Variants of a minibinder against a Brevundimonas chemotaxis protein

How can one small protein cover a surface that is oily in some places and charged in others? This site on a Brevundimonas chemotaxis protein mixes acidic, basic and nonpolar side chains along its helices, beside a tail carrying leucines and a phenylalanine. A binder has to bury the nonpolar patches while giving the polar groups suitable partners. All structures and binding outcomes described here come from computation, not from measurement.

Target sequence: MPADASSLLAALAAEIGDVRSGVDRVSGLLSDLVRRLPAEHRAEALTDAQALDVLIQRLDAVSGVLNGLASGQTSADAVSTVLLADMAGRLNGRQPARASADAGDLHLFD

Starting binder, 81 residues: SEEERRLEDLLARLRDLEARIRAGDKEAFFEFIDLMRELHPGSGPEKPLDPDSLEHRSAVLFNARMKIQDVERQLARARAR

Structure prediction before any mutation:
Amino acid sequence: MPADASSLLAALAAEIGDVRSGVDRVSGLLSDLVRRLPAEHRAEALTDAQALDVLIQRLDAVSGVLNGLASGQTSADAVSTVLLADMAGRLNGRQPARASADAGDLHLFD
Amino acid sequence: SEEERRLEDLLARLRDLEARIRAGDKEAFFEFIDLMRELHPGSGPEKPLDPDSLEHRSAVLFNARMKIQDVERQLARARAR
């Protein structure tokens, strides 16, 4: 990997990290706001709020791949560190597997 | 201060579980669910959750954040007494 390409990949990973930090701050604020909602409105807001952590996990995966590439890993090795198999498949260019769509209206606790 | 110690221990445990779940630890995933059921009897998901599901992991992680914030508020109140 040429040194300027490696630097660019590391810089992109840092930008993704900054975006992730912003989403994380919004997620923390939203978590507090959801707690303050009347119970009858909370379930719908909770479903939307939970989606923010999907974004956080996706950003972590992308940042990890970029850092792996910047450090000299092959695409296959960099993607192998992605924890979620459906995301790894998309990054490897596989046709997306049908994810479990039934998780979209998920109420876990309280 | 007994209440403070209990809340500090719970908070440390919740933070450890959240970090381990985010890092992919499947045992922590189920341990968190069990802990929350102990803390909130009668609550919890109706069907088994899949630790390999992005959506299920995201829901669990957000709920962990909410509980951590809840315990942080309780601890702050206990320290102010």
């Amino acid at each position: 990997m040429p040194a300027d390409a490696s630097s660019l990949l590391a810089a992109l990973a840092a930008e993704i990290g900054d975006v992730r930090s912003g989403v994380d701050r919004v997620s923390g604020l939203l978590s507090d706001l959801v707690r303050r909602l009347p119970a009858e409105h909370r379930a719908e807001a909770l479903t939307d709020a939970q989606a923010l952590d999907v974004l956080i996990q996706r950003l972590d995966a992308v940042s990890g791949v970029l850092n792996g590439l910047a450090s000299g890993q092959t695409s296959a090795d960099a993607v192998s560190t992605v924890l979620l198999a459906d995301m790894a498949g998309r990054l490897n260019g596989r046709q997306p597997a049908r994810a479990s769509a039934d998780a979209g209206d998920l109420h876990l606790f309280d | 201060s007994e209440e403070e110690r209990r809340l500090e221990d719970l908070l440390a445990r919740l933070r450890d579980l959240e970090a381990r779940i985010r890092a992919g630890d499947k045992e922590a995933f189920f341990e968190f669910i069990d802990l929350m059921r102990e803390l909130h009897p009668g609550s919890g998901p109706e069907k088994p959750l899949d630790p390999d599901s992005l959506e299920h992991r995201s829901a669990v992680l957000f709920n962990a954040r909410m509980k951590i914030q809840d315990v942080e508020r309780q601890l702050a109140r206990a320290r102010a007494r």

Each candidate is made by mutating the best binder so far, called the incumbent, and is compared with it. The starting binder is the first incumbent.

Candidate 1. In binder helix 1, R22 forms a salt bridge with target D53 but lies near the like charge of target R20. What does R22H do? Result: The modelled interaction gets weaker, and no reliable pose emerges. Histidine is shorter and mostly neutral, so losing the bridge probably costs more than easing the repulsion saves.

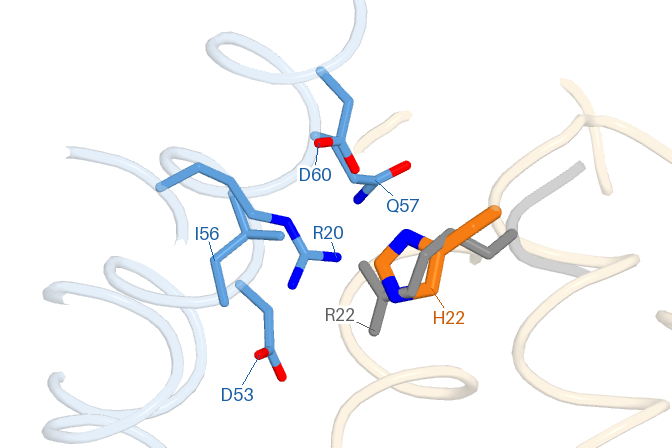
R22H near target R20, D53 and Q57, with the old side chain gray, the new one orange and target residues blue. In every panel, a dashed line is a polar contact in that particular model; only those that persist from model to model count as bonds in the text.

Candidate 2. In binder helix 3, H56 rests against target A103 and L106, and L61 against target D53 and Q57. How does H56L/L61K fare? Result: Predicted binding weakens, with no dependable structure to inspect. Lysine may be a poor substitute for leucine's packing, but either mutation could be responsible.

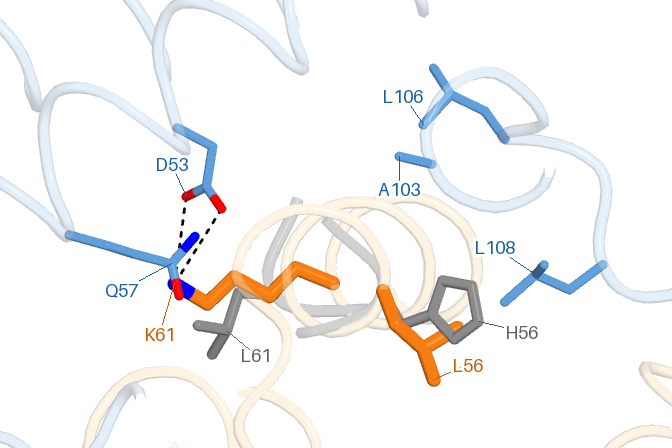
H56L/L61K with target D53, Q57, A103 and L106.

Candidate 3. Binder L54, in helix 3, nestles among target V54, Q57, R58 and L84, while binder V60 grazes target L108. What follows from L54F/V60E? Result: The pair weakens the modelled interaction and leaves the pose uncertain. A crowded ring and a charge beside a leucine are both plausible causes.

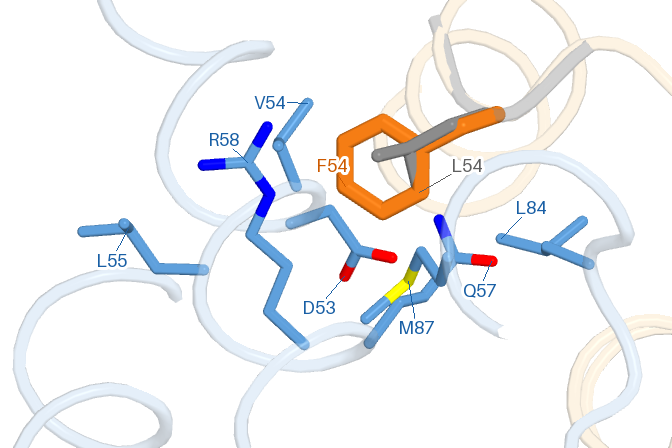
L54F laid onto the incumbent's pose, among target V54, Q57, R58 and L84.

Candidate 4. On helix 3, binder S58 touches target D53 and V54 and hydrogen-bonds to Q57 and the V54 backbone. Binder Q69 hydrogen-bonds to target S31 and the G28 backbone. What about S58V/Q69T? Result: The modelled interaction is weaker, and its geometry is unresolved. Valine may be too bulky, or threonine too short to reach glutamine's partners.

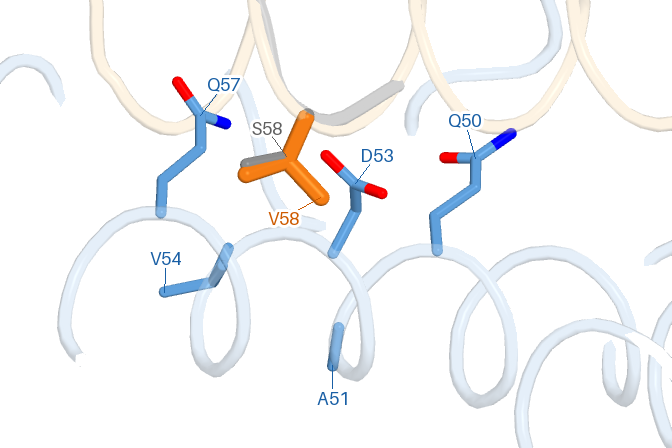
S58V overlaid on the incumbent's pose, near target D53, V54 and Q57.

Candidate 5. Binder N63, in helix 3, lies against L108 and F109 of the target's tail. How does N63E compare? Result: It gives a weaker modelled interaction, without a trustworthy pose. A carboxylate is costly to remove from water, and these nonpolar neighbours probably offer little in return.

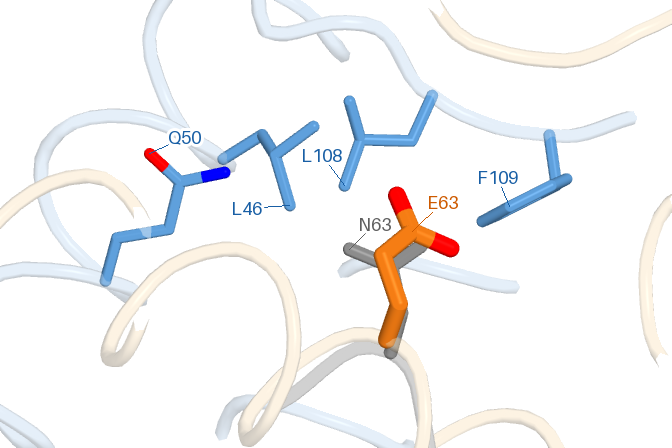
N63E with target L46, Q50, L108 and F109.

Candidate 6. From helix 3, binder R65 makes a salt bridge to target D24, hydrogen-bonds to its backbone and to S27, and lies along S27, G28 and S31. What happens with R65I? Result: Predicted binding gets weaker, and the binder cannot be placed reliably. The likely reason is that isoleucine's side chain supplies neither charge nor hydrogen bonds.

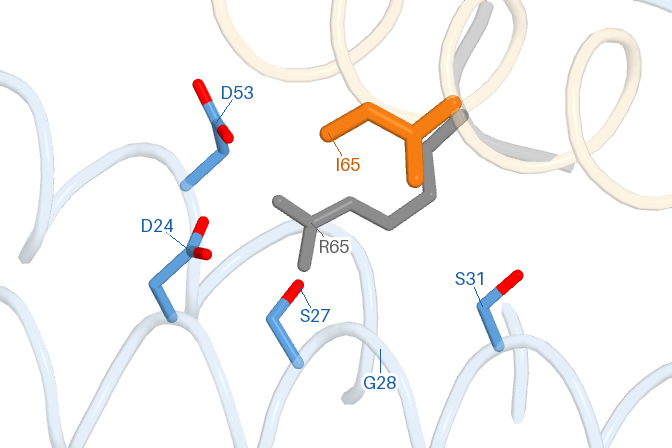
R65I laid onto the incumbent's pose, beside target D24, S27, G28 and S31.

Candidate 7. Binder A59, in helix 3, sets its methyl group against target Q50 and L108. What is the effect of A59T? Result: The modelled interaction weakens. No clear pose shows why, though a branched, polar side chain may not fit the space that alanine fills.

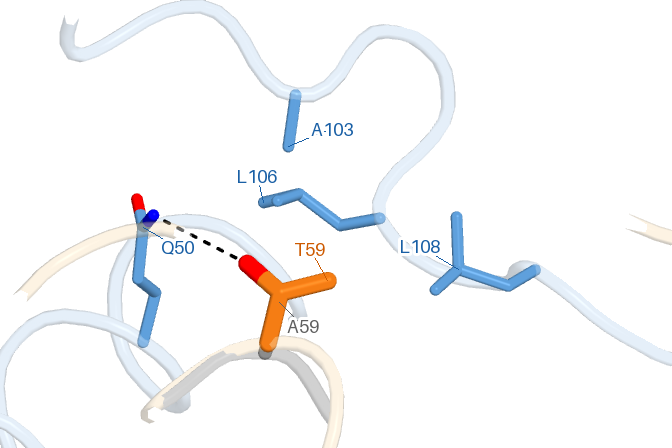
A59T with target Q50, L106 and L108.

Candidate 8. Binder S58 contacts target D53 and V54, with hydrogen bonds to Q57 and the V54 backbone. What does removing its hydroxyl through S58A do? Result: Predicted strength is about the same, so the incumbent stays. Alanine keeps the packing and drops both hydrogen bonds, suggesting that they bring little net benefit.

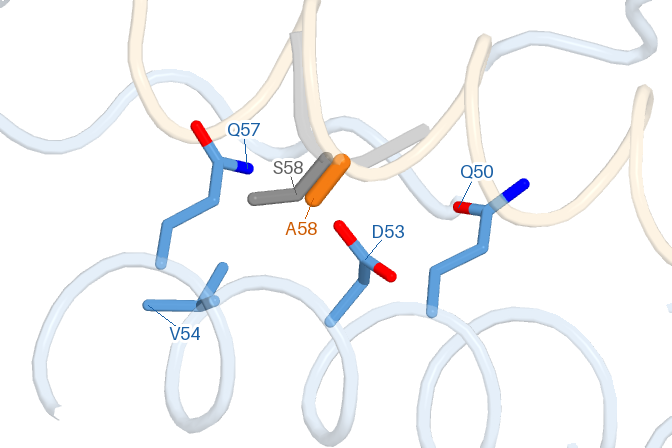
S58A with target D53, V54 and Q57.

Candidate 9. In a binder loop, G44 shares a backbone-to-backbone hydrogen bond with target L108. How does G44L perform? Result: The modelled interaction holds roughly steady, and the mutation is not kept. Leucine packs against target L108 in place of the bond, while other binder contacts with the tail shuffle. Gains and losses appear to cancel.

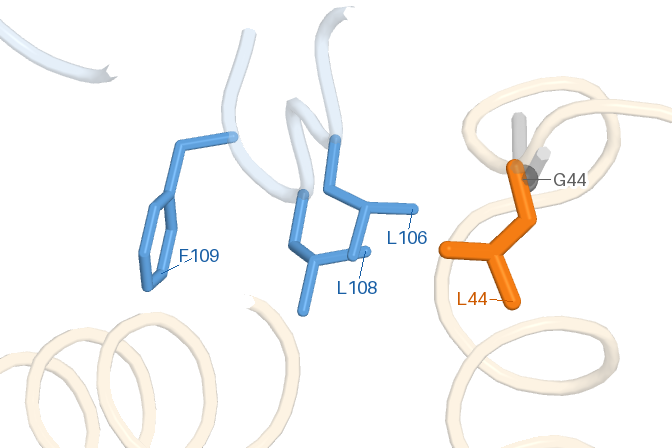
G44L beside target L106, L108 and F109.

Candidate 10. Binder R73, in helix 3, forms a salt bridge with target D32 while pressing against the positively charged target R35. What does R73W bring? Result: The modelled interaction gets stronger, and this becomes the incumbent. Tryptophan only brushes target R35, but binder Q69 gains packing on target S31, D32 and R35. Relief of charge repulsion probably matters more than the ring itself.

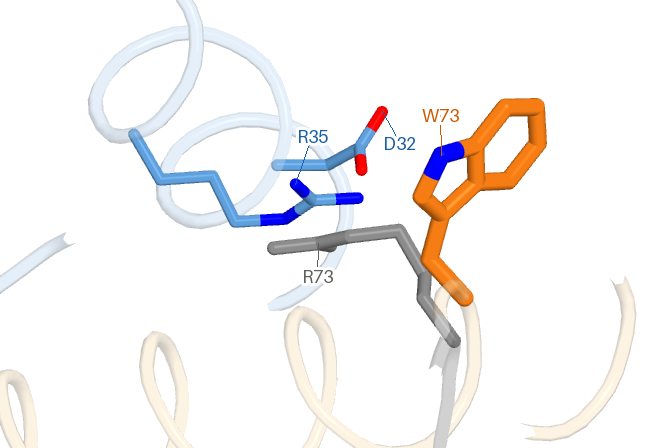
R73W with target D32 and R35.

Candidate 11. Binder Q69 now has that packing, plus hydrogen bonds to target S31 and the backbones of G28 and D32. Where does Q69R lead? Result: To a weaker modelled interaction. Arginine merely rests on target G28, and the hydrogen bonds disappear. Glutamine's neutral amide seems better suited here than a long cation near target R35.

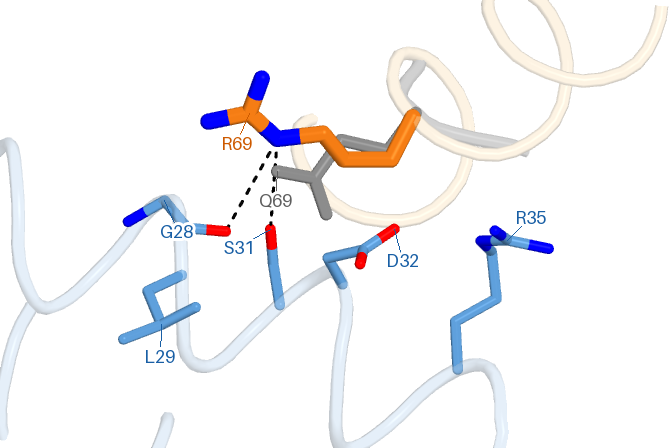
Q69R with target G28, S31, D32 and R35.

Candidate 12. Binder loop residue K47 makes glancing contact with target D102, while binder S58 still engages target D53, V54 and Q57. What comes of K47Q/S58G? Result: Predicted binding strengthens, and both mutations join R73W in the incumbent. Q47 has no consistent target contact and G58 only skims the surface, but binder L54 gains a backbone hydrogen bond to target Q57. Glycine may let the helix settle closer, although neither mutation is tested alone.

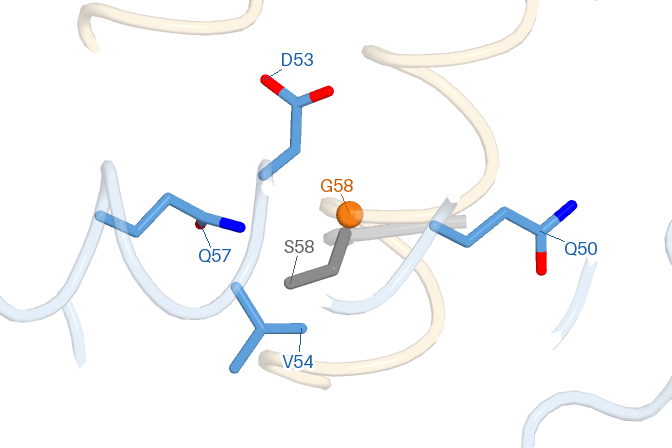
S58G with target Q50, D53, V54 and Q57.

Candidate 13. Besides that backbone bond, binder L54 contacts target V54, Q57, R58, L84 and M87. What does L54G do? Result: The modelled interaction becomes much weaker, with no credible pose. Removing the side chain presumably empties a largely nonpolar pocket, and glycine may also loosen the helix.

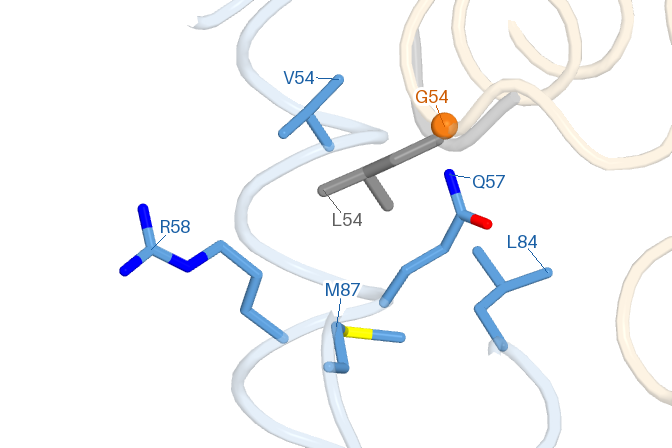
L54G overlaid on the incumbent's pose, among target V54, Q57, R58, L84 and M87.

Candidate 14. In helix 3, binder R57 hydrogen-bonds to target Q57 and leans on target L84, while binder N63 meets target L108 and F109. How does R57W/N63F fare? Result: Modelled binding is far weaker, and the pose is undetermined. Either ring might crowd the interface, or the arginine's hydrogen bond might be missed; the effects cannot be separated.

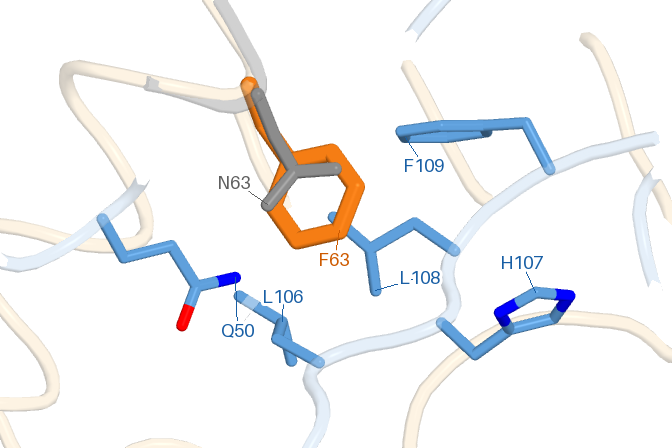
N63F laid onto the incumbent's pose, near target L106, L108 and F109.

Candidate 15. Binder loop residue P45 sits against target L106 and L108. What happens with P45A? Result: The modelled interaction weakens sharply, leaving no reliable structure. Proline probably both supplies a nonpolar surface and holds the loop in shape for the target's tail.

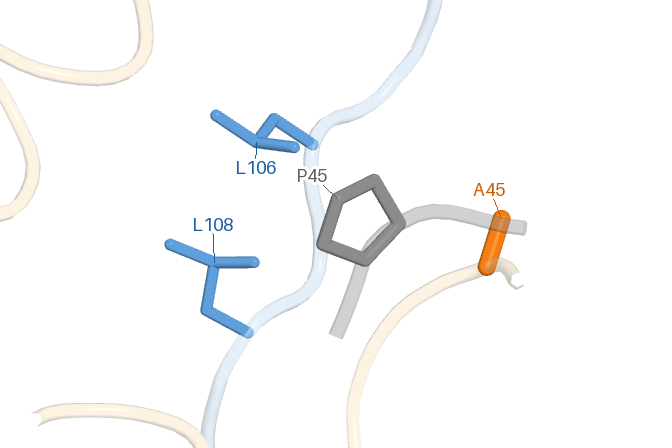
P45A overlaid on the incumbent's pose, beside target L106 and L108.

Candidate 16. In this incumbent, binder G44 lightly touches target H107 and L108. How does G44Y compare? Result: It gives a much weaker modelled interaction and no settled pose. Leucine is tolerated in the starting binder, so glycine is not always required. The larger ring may not fit, or this incumbent's loop may have less room.

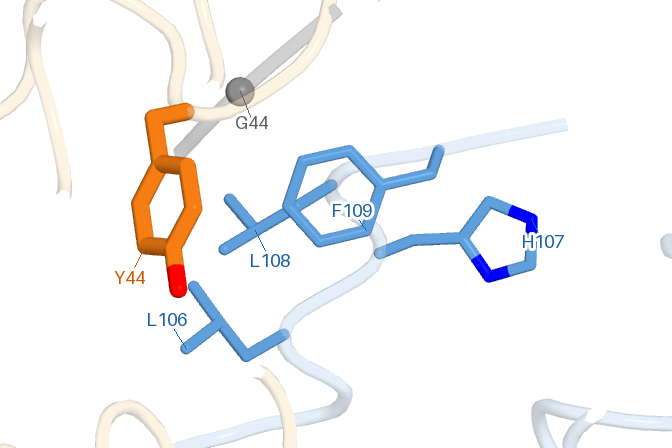
G44Y laid onto the incumbent's pose, near target H107 and L108.

Candidate 17. Binder W73 has no lasting target contact in the incumbent. What is the effect of W73E? Result: A stronger modelled interaction makes this the new incumbent. Glutamate forms salt bridges with target R35 and R36, and binder H40 gains contact with target D110. The progression from positive to neutral to negative suggests that this position responds mainly to the two arginines.

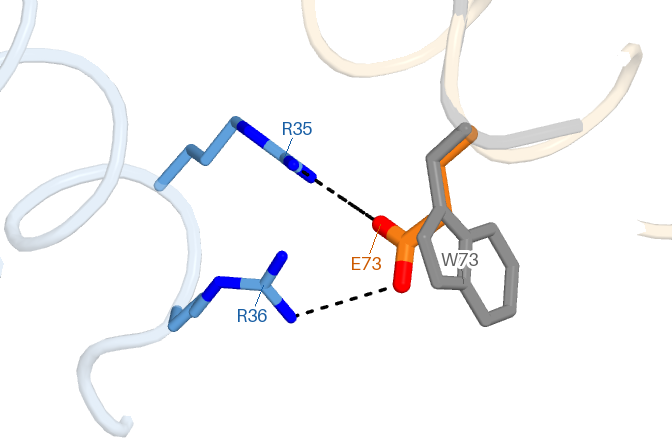
W73E with target R35 and R36.

Candidate 18. Binder L54 fits against target V54, Q57, R58 and L84, with its backbone bond to Q57. What follows from L54E? Result: Predicted binding gets far weaker. Glutamate keeps the backbone bond and gains a salt bridge to target R98, but stops packing on target Q57 and R58, and binder R57 loses target L84. The bridge apparently cannot repay the lost packing and the cost of placing a charge among nonpolar groups.

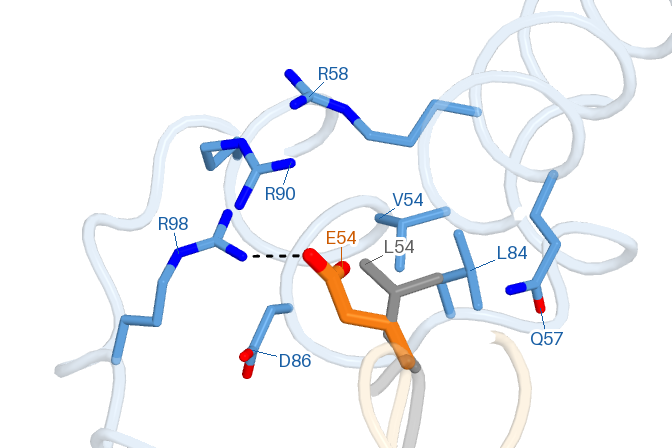
L54E with target V54, Q57, R58, L84 and R98.

Candidate 19. Binder R65 pairs with target D24, hydrogen-bonds to S27 and rests on S27 and S31. What does R65K change? Result: The modelled interaction is essentially unchanged in strength, and arginine stays. Lysine bridges to target D24 and D53 and keeps the S27 hydrogen bond. Taken with R65I, this suggests that a long, positive side chain is what counts.

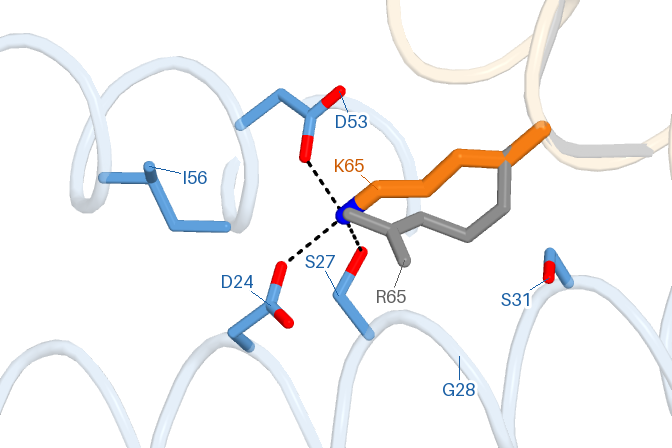
R65K with target D24, S27, S31 and D53.

The best design overall is candidate 17, which carries K47Q/S58G/R73E relative to the start. Its modelled interaction is far stronger than the starting binder's, and its interface is predicted with confidence.

Final sequence: SEEERRLEDLLARLRDLEARIRAGDKEAFFEFIDLMRELHPGSGPEQPLDPDSLEHRGAVLFNARMKIQDVEEQLARARAR

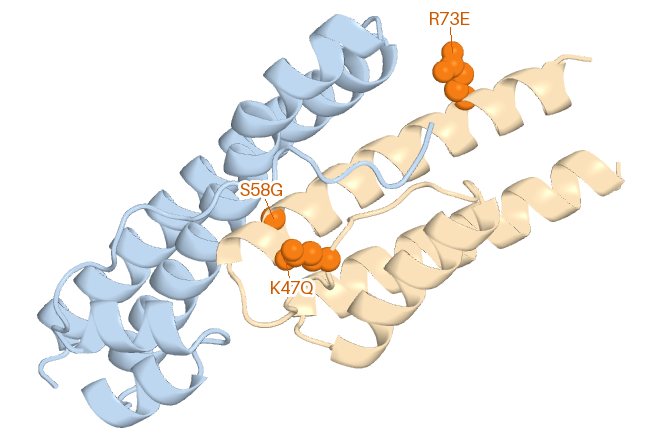
The whole final complex, with the target pale blue, the binder pale orange and the side chains that differ from the start as orange spheres.

What does this target want from a binder? The predictions favor an interface carried by binder helix 3. Leucine at 54 suits the patch around target V54 and L84, and small residues suit 58 and 59. Binder R57, L61, F62 and M66 add packing, though none is tested alone. The target's tail is met by binder M36, H40, P45, L49 and N63, with proline strongly preferred to alanine at 45.

Around that packing, the predictions favor matched polar groups: arginine at 22 for target D53, arginine or lysine at 65 for target D24, glutamine at 69 for target S31 and the nearby backbone, and glutamate at 73 for target R35 and R36. They argue against negative charge at binder positions 54 and 63, arginine at 69 and 73, glycine at 54, threonine at 59 and tyrosine at 44.